Scientist: What surface does this antibody Fv cover on its target, anterior gradient protein 2-B from Xenopus laevis?

The target: KEIPAKVSKPQTLSRGWGDNLEWVQTYEEGLYKAKAENKPLMLINHRNDCPHSLALKKAFAEHQGIQKLAEEFILLNVVYDPTDKNLQLDGQYVPKIIFVDPSLVVRADLPGKYSNHQYTYEPADIDHLFENMKKALVLLKTEL

The starting binder: VH: QVQLQESGPGLVKPSQTLSLTCSFSGFSELTLFLGWGWIRQPSGKGLEWLAYISRSGDTDYNPSLKSRLTISKDTSKNQVSLKITSVTAADTAVYFCARLLLGVDDYWGQGTLVTVSS VL: DIQMTQSTSSLSASVGDRVTITCRASQRINNYLAWYQQKPGKAVKLLIYYAKYLDSGVPSRFSGSGSGTDYTLTISSLQQEDFATYFCQQFSSDSLTFGQGTKLEIK

Structure prediction before any mutation:
Amino acid sequence: KEIPAKVSKPQTLSRGWGDNLEWVQTYEEGLYKAKAENKPLMLINHRNDCPHSLALKKAFAEHQGIQKLAEEFILLNVVYDPTDKNLQLDGQYVPKIIFVDPSLVVRADLPGKYSNHQYTYEPADIDHLFENMKKALVLLKTEL
Amino acid sequence: QVQLQESGPGLVKPSQTLSLTCSFSGFSELTLFLGWGWIRQPSGKGLEWLAYISRSGDTDYNPSLKSRLTISKDTSKNQVSLKITSVTAADTAVYFCARLLLGVDDYWGQGTLVTVSS
Amino acid sequence: DIQMTQSTSSLSASVGDRVTITCRASQRINNYLAWYQQKPGKAVKLLIYYAKYLDSGVPSRFSGSGSGTDYTLTISSLQQEDFATYFCQQFSSDSLTFGQGTKLEIK
Repeated sequence: KEIPAKVSKPQTLSRGWGDNLEWVQTYEEGLYKAKAENKPLMLINHRNDCPHSLALKKAFAEHQGIQKLAEEFILLNVVYDPTDKNLQLDGQYVPKIIFVDPSLVVRADLPGKYSNHQYTYEPADIDHLFENMKKALVLLKTEL
Repeated sequence: QVQLQESGPGLVKPSQTLSLTCSFSGFSELTLFLGWGWIRQPSGKGLEWLAYISRSGDTDYNPSLKSRLTISKDTSKNQVSLKITSVTAADTAVYFCARLLLGVDDYWGQGTLVTVSS
Repeated sequence: DIQMTQSTSSLSASVGDRVTITCRASQRINNYLAWYQQKPGKAVKLLIYYAKYLDSGVPSRFSGSGSGTDYTLTISSLQQEDFATYFCQQFSSDSLTFGQGTKLEIK
């Protein structure tokens, strides 16, 4: 029994967050690339068994403005709760969206709308995420 | 600006403890994977990594020297210190402090010469 | 420990030359390699990190390449200010080791 040649595109790194965007595989690759290209990193923590993650993913992937703006970022999505204490900020939860400046400073100043899970978003908050992406593109000054 | 400045005794007698201090600035508390290290260079020779300490306090030591080395930091003073016990003439070198970011020494101090001589 | 070997301790070259400096690791280091420049009386400067990325402000005539155990630093058109000693360093393990250095001298 012969298996025909694969016809589907490799989409494992996008994981549904935007198949036309370029996604890096690891934190380290992302951070080195962000520093080298002087671009902010957007990190998305999510899980396949989380309805909130799936709902946000759909809203993110369907938002034309976000997909276009995301081209200006180094993009990483990981399918697990954040385990690195330096990236957890206010706790372990998904979905979680964190911005990192090319100076490698975490943009803790760019939270979502919820006080108990400050870096999560619901689909209704997608325009707030879009605004935070615009703010993340205003890079921190290296002199600070 | 990131700035690093070493301070040391200049001259140390054999069998004594060498103490070095590095003053640093230009860092945000939210900088990922940040740490500090010490590297030395004997006259006319290569670079030898000695020790590393992360912002969270995790340490790593050159295993050939580990029994004699202690690295510590005082974040309230923005200082990292290195002690080397039981020094000999083989410890004569220029000592550099460096910042590590993602495992890379991206900023170095000017270095301070320490001579071990009776 | 991962040993880093720069087999050439000294190189002679002229301004304008293309220069390649090599560095070999005793085991695979997955591009966790940096290149540094040291001039007498000056602070050591980072040139290249993660095998291929130039640090900020490093002239584009510098480039890094390689994979696995074999890595190179290339200077495409040597300038007067490039005469210095060049060190590689692995940061794949918790013990950060340097190569022995390659001194680039005026021919």

Colleague: It covers a helix bearing target L31, Y32, K35 and A36, a loop running through L104, V105 and V106, and a patch around N86 and L87. Numbering is sequential along each chain, and binder residues always carry VH or VL. All structures and effects of swaps here are computed predictions, not measurements.

Scientist: Take VH L32->F, VH R55->F and VL Y49->F. VH L32 nestles among target L31, N86, L87, V100 and V106, VH R55 grazes N86, and VL Y49 lies along the helix, hydrogen-bonding to the A36 backbone. Better, worse or a tie?

Colleague: Worse, by prediction. VH F32 reaches target Y27 but leaves V100, VH F55 has no lasting contact, and VL F49 lacks the hydroxyl that bonded to A36. That lost bond may matter, but no swap is isolated.

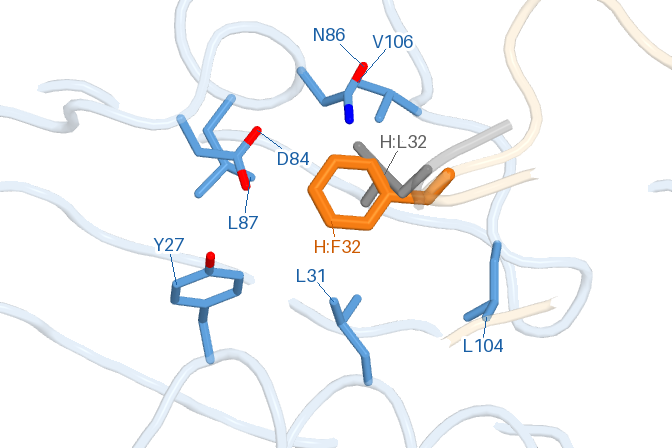
VH L32->F, old side chain gray and new orange, with target residues including Y27, L31 and V106 in blue. Throughout, dashed lines are the polar contacts of just the one model drawn; the discussion ignores those that don't recur across predictions.

Scientist: Would VH L30->V, VH L32->Y and VH D106->W hurt the grip? The backbones of VH L30 and VH L32 bond to target V106 and L104 respectively, and VH D106 brushes K35.

Colleague: Yes, binding is expected to weaken. VH V30 loses its backbone bond, and VH Y32 leaves target L31, L87 and V100. VH W106 rests on K35, whose salt bridge to VL D55 disappears. Bulky rings may fit these sites poorly.

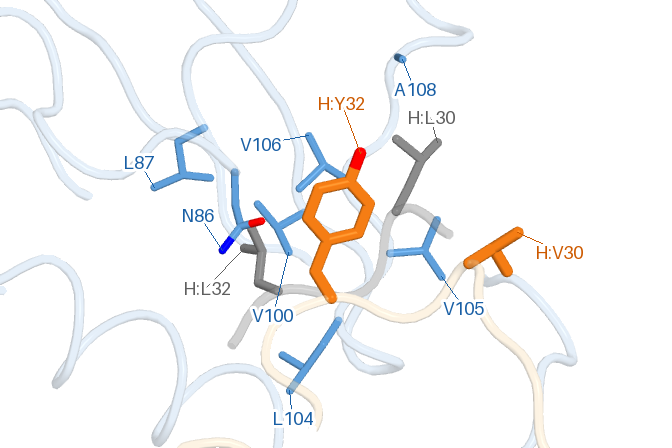
VH L32->Y and VH L30->V with target N86, L104, V105 and V106.

Scientist: Does VH L30->R alone reduce affinity? The leucine offers only its backbone bond to target V106.

Colleague: Yes, predicted affinity dips slightly. Arginine keeps the bond and reaches target L89 and A108. Placing a charge beside nonpolar groups may cost more than the contact repays.

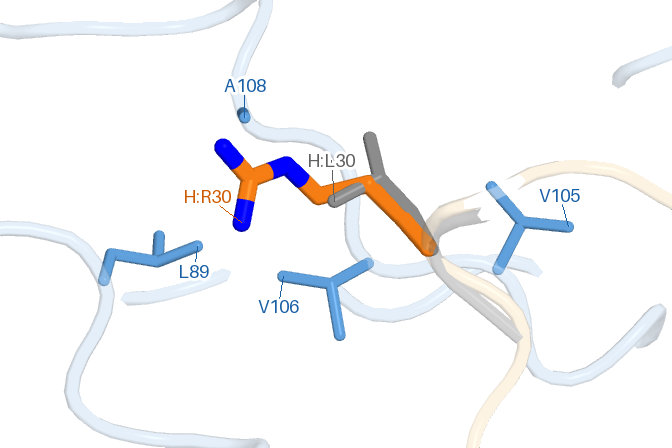
VH L30->R with target L89, V106 and A108.

Scientist: How would you tag VH L30->N, VH L101->V and VH D105->E? VH L30 bonds to target V106, VH L101 spans K35 and L104, and VH D105 has no stable partner.

Colleague: Worse, as modelled. VH N30 keeps the bond, VH V101 reaches only target L104, and VH E105 stays unengaged. VH L32 also loses target L87, and VL F91 loses target Y32, so looser packing may be responsible.

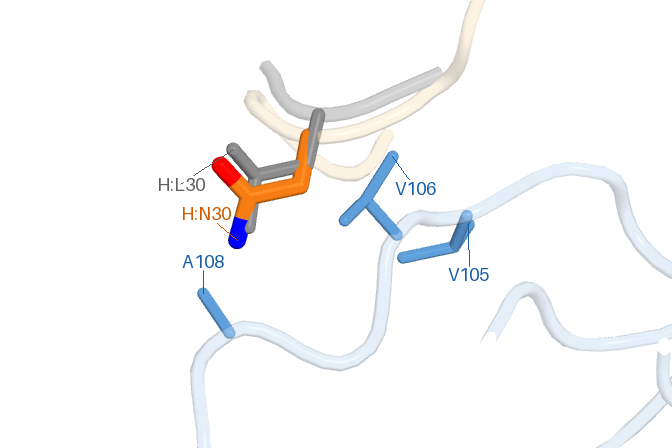
VH L30->N with target V105, V106 and A108.

Scientist: Would VH T31->A, VL D55->E and VL F91->L loosen the hold? In that order, the old residues touch target L104, pair with K35 and lean on Y32.

Colleague: No, predicted binding holds steady, and the parent sequence stays. VL E55 preserves the salt bridge, while VH A31 and VL L91 only skim the target. Those two side chains appear to have some latitude.

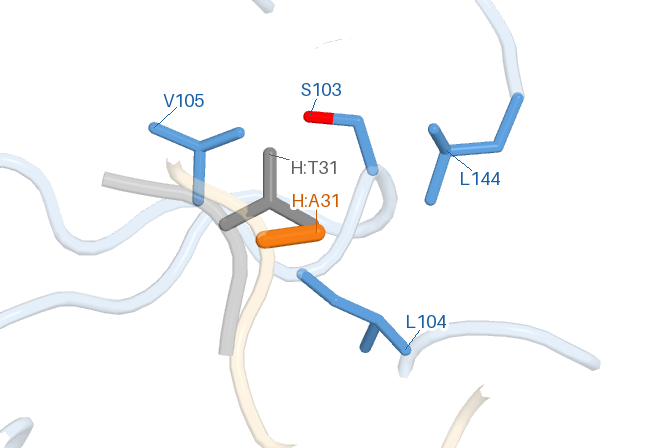
VH T31->A with target S103, L104, V105 and L144.

Scientist: Does VH L32->I lower affinity? That leucine sits in the pocket lined by target L31, L87, V100 and V106.

Colleague: No, computed affinity seems steady, and the swap is not kept. Isoleucine retains the backbone bond and trades packing against target L87 for Y27 and L104. A similarly sized aliphatic group apparently serves about as well.

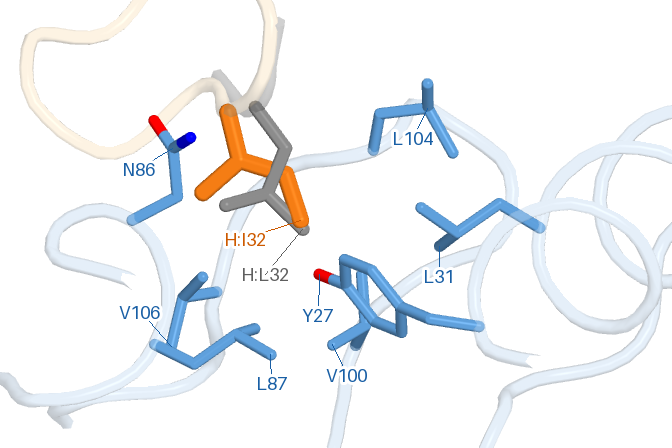
VH L32->I with target Y27, L31, V100 and V106.

Scientist: Next come VH L30->R, VH R55->L and VH L102->V. VH L30 bonds to target V106, VH R55 grazes N86, and VH L102 contacts L31, Y32 and L104. Your verdict?

Colleague: Better, by prediction, so this becomes the parent sequence. VH R30 adds target A108, VH L55 has no lasting contact, and VH V102 keeps only Y32, through packing and a backbone hydrogen bond. Since the arginine alone is slightly unfavorable, the gain probably involves the other swaps, though the contacts don't explain it.

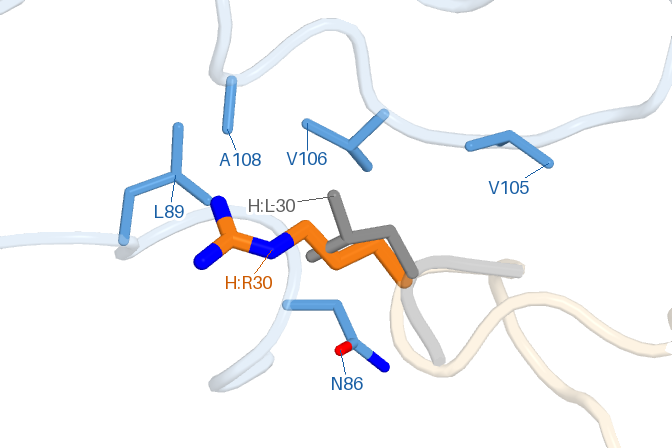
VH L30->R with target L89, V106 and A108.

Scientist: Would VH S28->V, VH L32->S and VL Y50->S hurt the grip? VH S28 touches target V105, VH L32 fills its pocket, and VL Y50 lies against target Y32.

Colleague: Yes, predicted binding is far weaker, with no reliable placement of the binder. Small, polar serines plausibly remove too much packing from both pocket and helix.

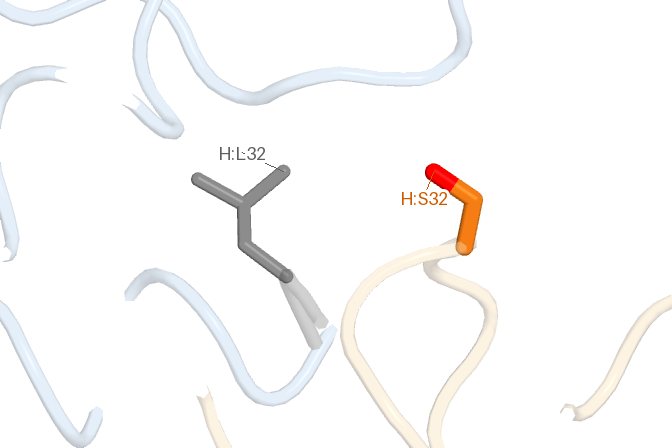
VH L32->S, with the old binder laid onto the new pose and no target residue near enough to draw.

Scientist: Do VH R30->N, VH T31->V and VL F91->Y reduce affinity? VH R30 meets target V106 and A108, VH T31 meets L104, and VL F91 meets Y32.

Colleague: Yes, modelled affinity decreases. VL Y91 adds a hydrogen bond to target Y32, but both new VH residues merely brush the target loop, and the V106 backbone bond is gone. Loosening there may outweigh the new bond.

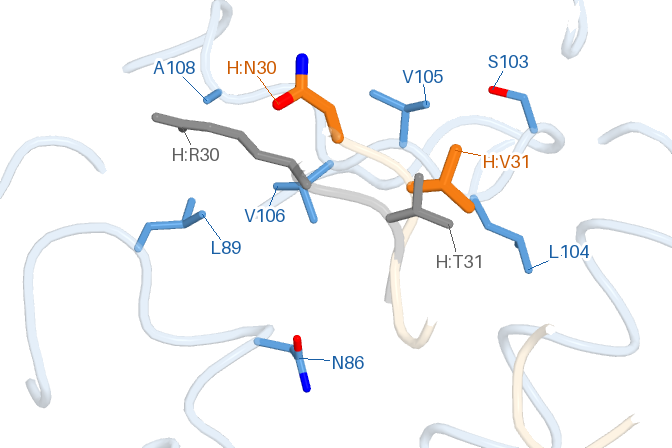
VH R30->N and VH T31->V with target L104, V105 and V106.

Scientist: Consider VH E29->Q, VH L32->I and VL Y50->I. The originals respectively graze target N86, occupy the pocket and press on target Y32. Better, worse or tied?

Colleague: Far worse in the prediction, which finds no dependable arrangement. VH L32->I is tolerated alone in the earlier parent sequence, so suspicion falls on losing the VL Y50 ring, on VH E29->Q, or on the combination.

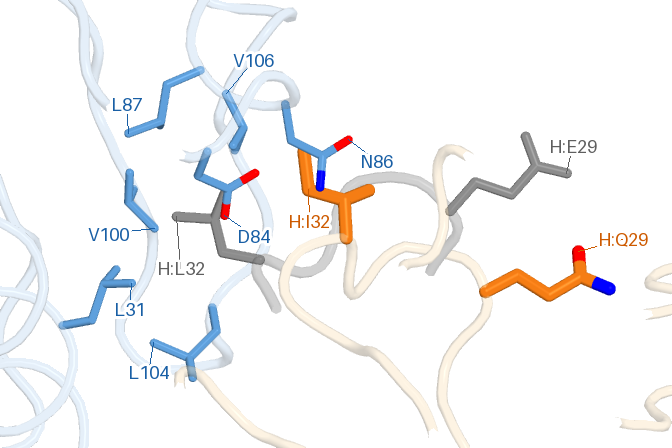
VH L32->I and VH E29->Q with target L31, N86, L87 and V106.

Scientist: Would VL L96->W weaken the hold? This CDR-L3 leucine has no persistent target contact.

Colleague: Yes, weaker binding is expected. Tryptophan makes no lasting contact either, so the interface offers no explanation. Its bulk might disturb neighboring binder loops.

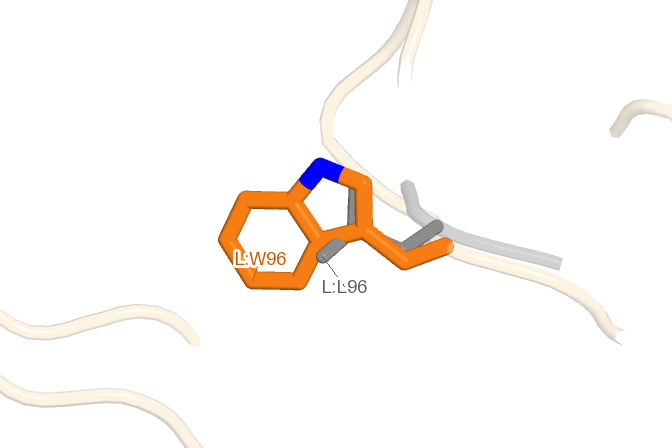
VL L96->W, with no target residue close enough to show.

Scientist: Does affinity fall with VH L32->Q, VH V104->W and VL Y50->F? VH L32 is in the pocket, VH V104 has no regular partner, and VL Y50 touches target Y32.

Colleague: Yes, predicted affinity falls sharply, and the binding geometry is too uncertain to read. A polar amide in a largely oily pocket is a plausible cause, though the added bulk or missing hydroxyl could contribute.

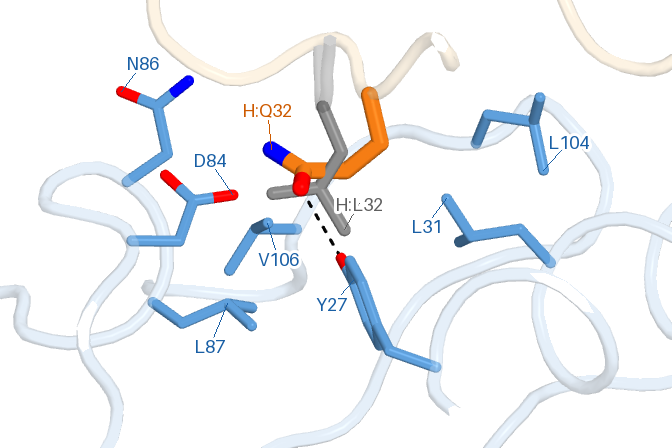
VH L32->Q with target Y27, L31, L87 and V106.

Scientist: How do you rate VH R30->I, VH D106->K and VL D55->Q? VH R30 contacts target V106 and A108, while VH D106 brushes K35 and VL D55 forms a salt bridge with it.

Colleague: Far worse, as computed, and the binder shifts. VH I30 keeps the backbone bond, but VH K106 and VL Q55 now meet target L144. Removing two acids and adding a positive charge near target K35 probably spoils the electrostatic match.

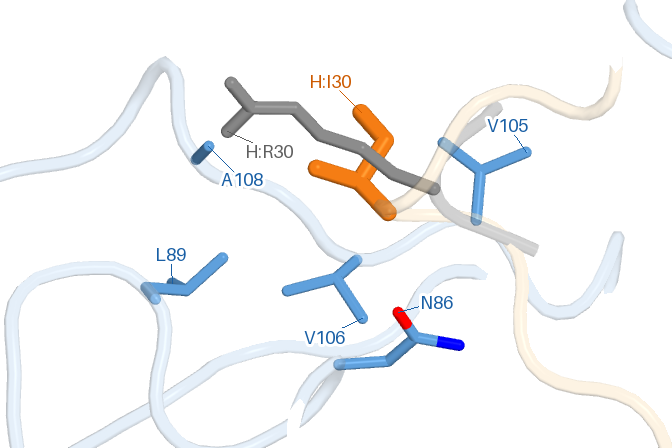
VH R30->I with target V105, V106 and A108.

Scientist: Would VH R30->L, VH L101->V and VH V102->L hurt the grip? VH R30 reaches target A108, VH L101 spans K35 and L104, and VH V102 holds Y32.

Colleague: No, modelled binding stays level, and the parent sequence stands. VH L30 keeps just the backbone bond, VH V101 loses target K35, and VH L102 regains L31 and L104. Small gains and losses may cancel.

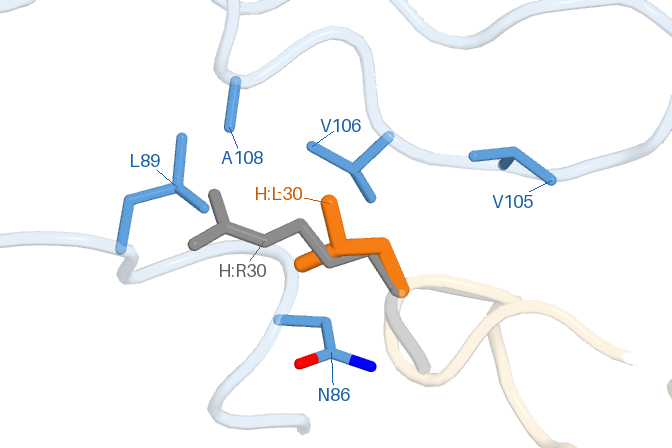
VH R30->L with target L89, V106 and A108.

Scientist: From those same contacts, do VH R30->L, VH L101->I and VH V102->P reduce affinity?

Colleague: Yes, computed affinity drops steeply, and no trustworthy complex emerges. Proline is the likeliest cause, although it isn't isolated. It restricts the backbone and lacks an amide hydrogen, just where CDR-H3 bonds to target Y32.

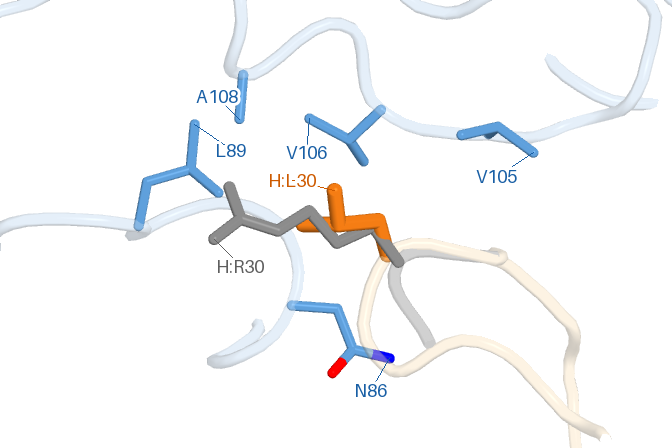
VH R30->L with target N86, V105 and V106.

Scientist: Now VH S28->H, VH G103->N and VL D55->E. VH S28 touches target V105, VH G103 has no settled contact, and VL D55 pairs with K35. Which tag?

Colleague: Better, by prediction, and all three enter the parent sequence. VH H28 stays on target V105, VH N103 skims E28 and Y32, and VL E55 keeps the salt bridge. The backbones of VH T31 and VH F33 gain bonds to target N86 and D84. CDR-H1 may sit more snugly, but no single swap earns the credit.

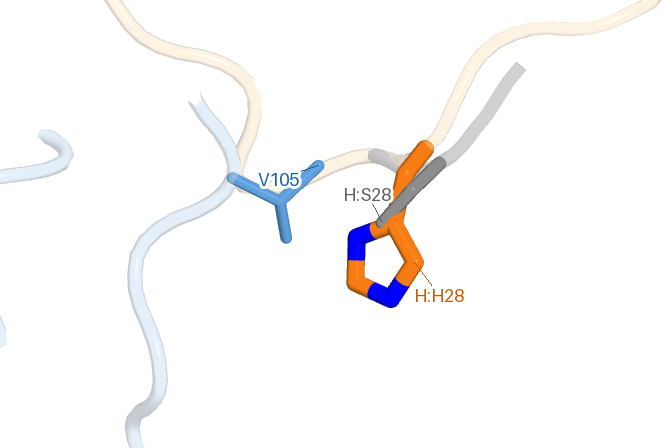
VH S28->H with target V105.

Scientist: Would VH T31->L loosen the hold? The threonine now bonds to target N86 through its backbone.

Colleague: No, binding is expected to hold steady, and threonine stays. Leucine keeps that bond and adds packing against target L104 and V105, with no evident benefit. The backbone may matter more than the side chain here.

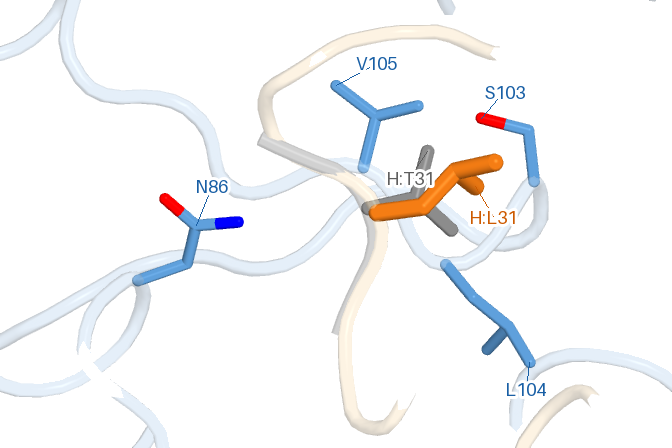
VH T31->L with target N86, L104 and V105.

Scientist: Does VH R30->L alone lower affinity? The arginine lies against target L89 and A108, with its backbone bonded to V106.

Colleague: No, predicted affinity rises slightly, and this variant becomes the parent sequence. Leucine retains only the backbone bond. That mirrors the earlier reverse swap, again suggesting that a charge is mildly unwelcome here.

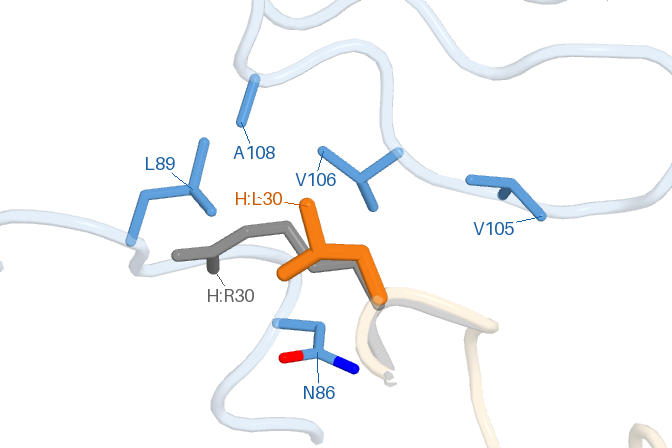
VH R30->L with target L89, V106 and A108.

Scientist: And VH E29->K, where the glutamate's backbone bonds to target N86? Better, worse or a tie?

Colleague: A predicted tie, so glutamate stays. Lysine has no lasting contact, and CDR-H1 loses its bonds to target N86 and D84. New contacts, including a salt bridge from VL R28 to target E2, may compensate.

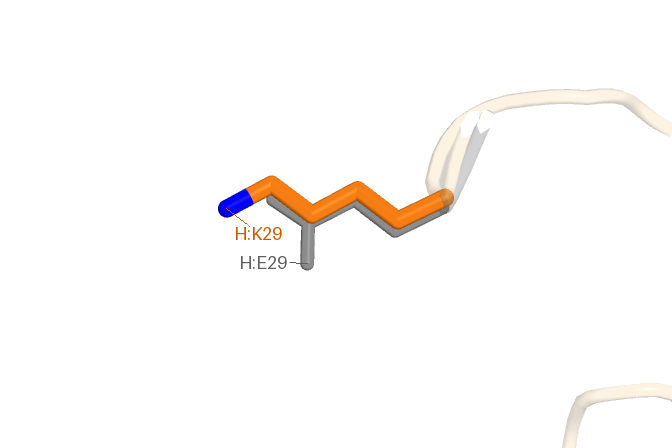
VH E29->K, with no target residue near enough to draw.

Scientist: Which design comes out best overall?

Colleague: The one carrying VH S28->H, VH R55->L, VH L102->V, VH G103->N and VL D55->E. It is predicted to be far better than the start, with a confidently modelled interface.

Its sequence: VH: QVQLQESGPGLVKPSQTLSLTCSFSGFHELTLFLGWGWIRQPSGKGLEWLAYISLSGDTDYNPSLKSRLTISKDTSKNQVSLKITSVTAADTAVYFCARLLVNVDDYWGQGTLVTVSS VL: DIQMTQSTSSLSASVGDRVTITCRASQRINNYLAWYQQKPGKAVKLLIYYAKYLESGVPSRFSGSGSGTDYTLTISSLQQEDFATYFCQQFSSDSLTFGQGTKLEIK

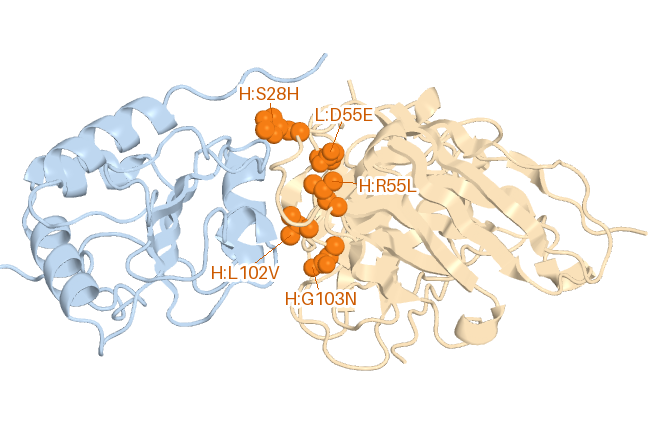
The final complex, target pale blue and binder pale orange, with side chains that differ from the start as orange spheres.

Scientist: So what does this target want from a binder?

Colleague: The predictions favor a medium aliphatic side chain at VH 32, leucine or isoleucine, in the pocket around target L31, V100 and V106, with CDR-H1 backbone bonds to L104 and V106. At VH 30, leucine has a slight edge over arginine. On the helix, they favor surrounding target Y32 with tyrosines at VL 49, 50 and 53 and valine or leucine at VH 102, while either acid at VL 55 pairs with target K35.

They disfavor polar or aromatic residues at VH 32, replacing VL Y50, proline at VH 102, and trading away the acids near target K35, though all of these lessons come from combined swaps. Tryptophan at VL 96 is unfavorable on its own, even without a lasting contact to the target.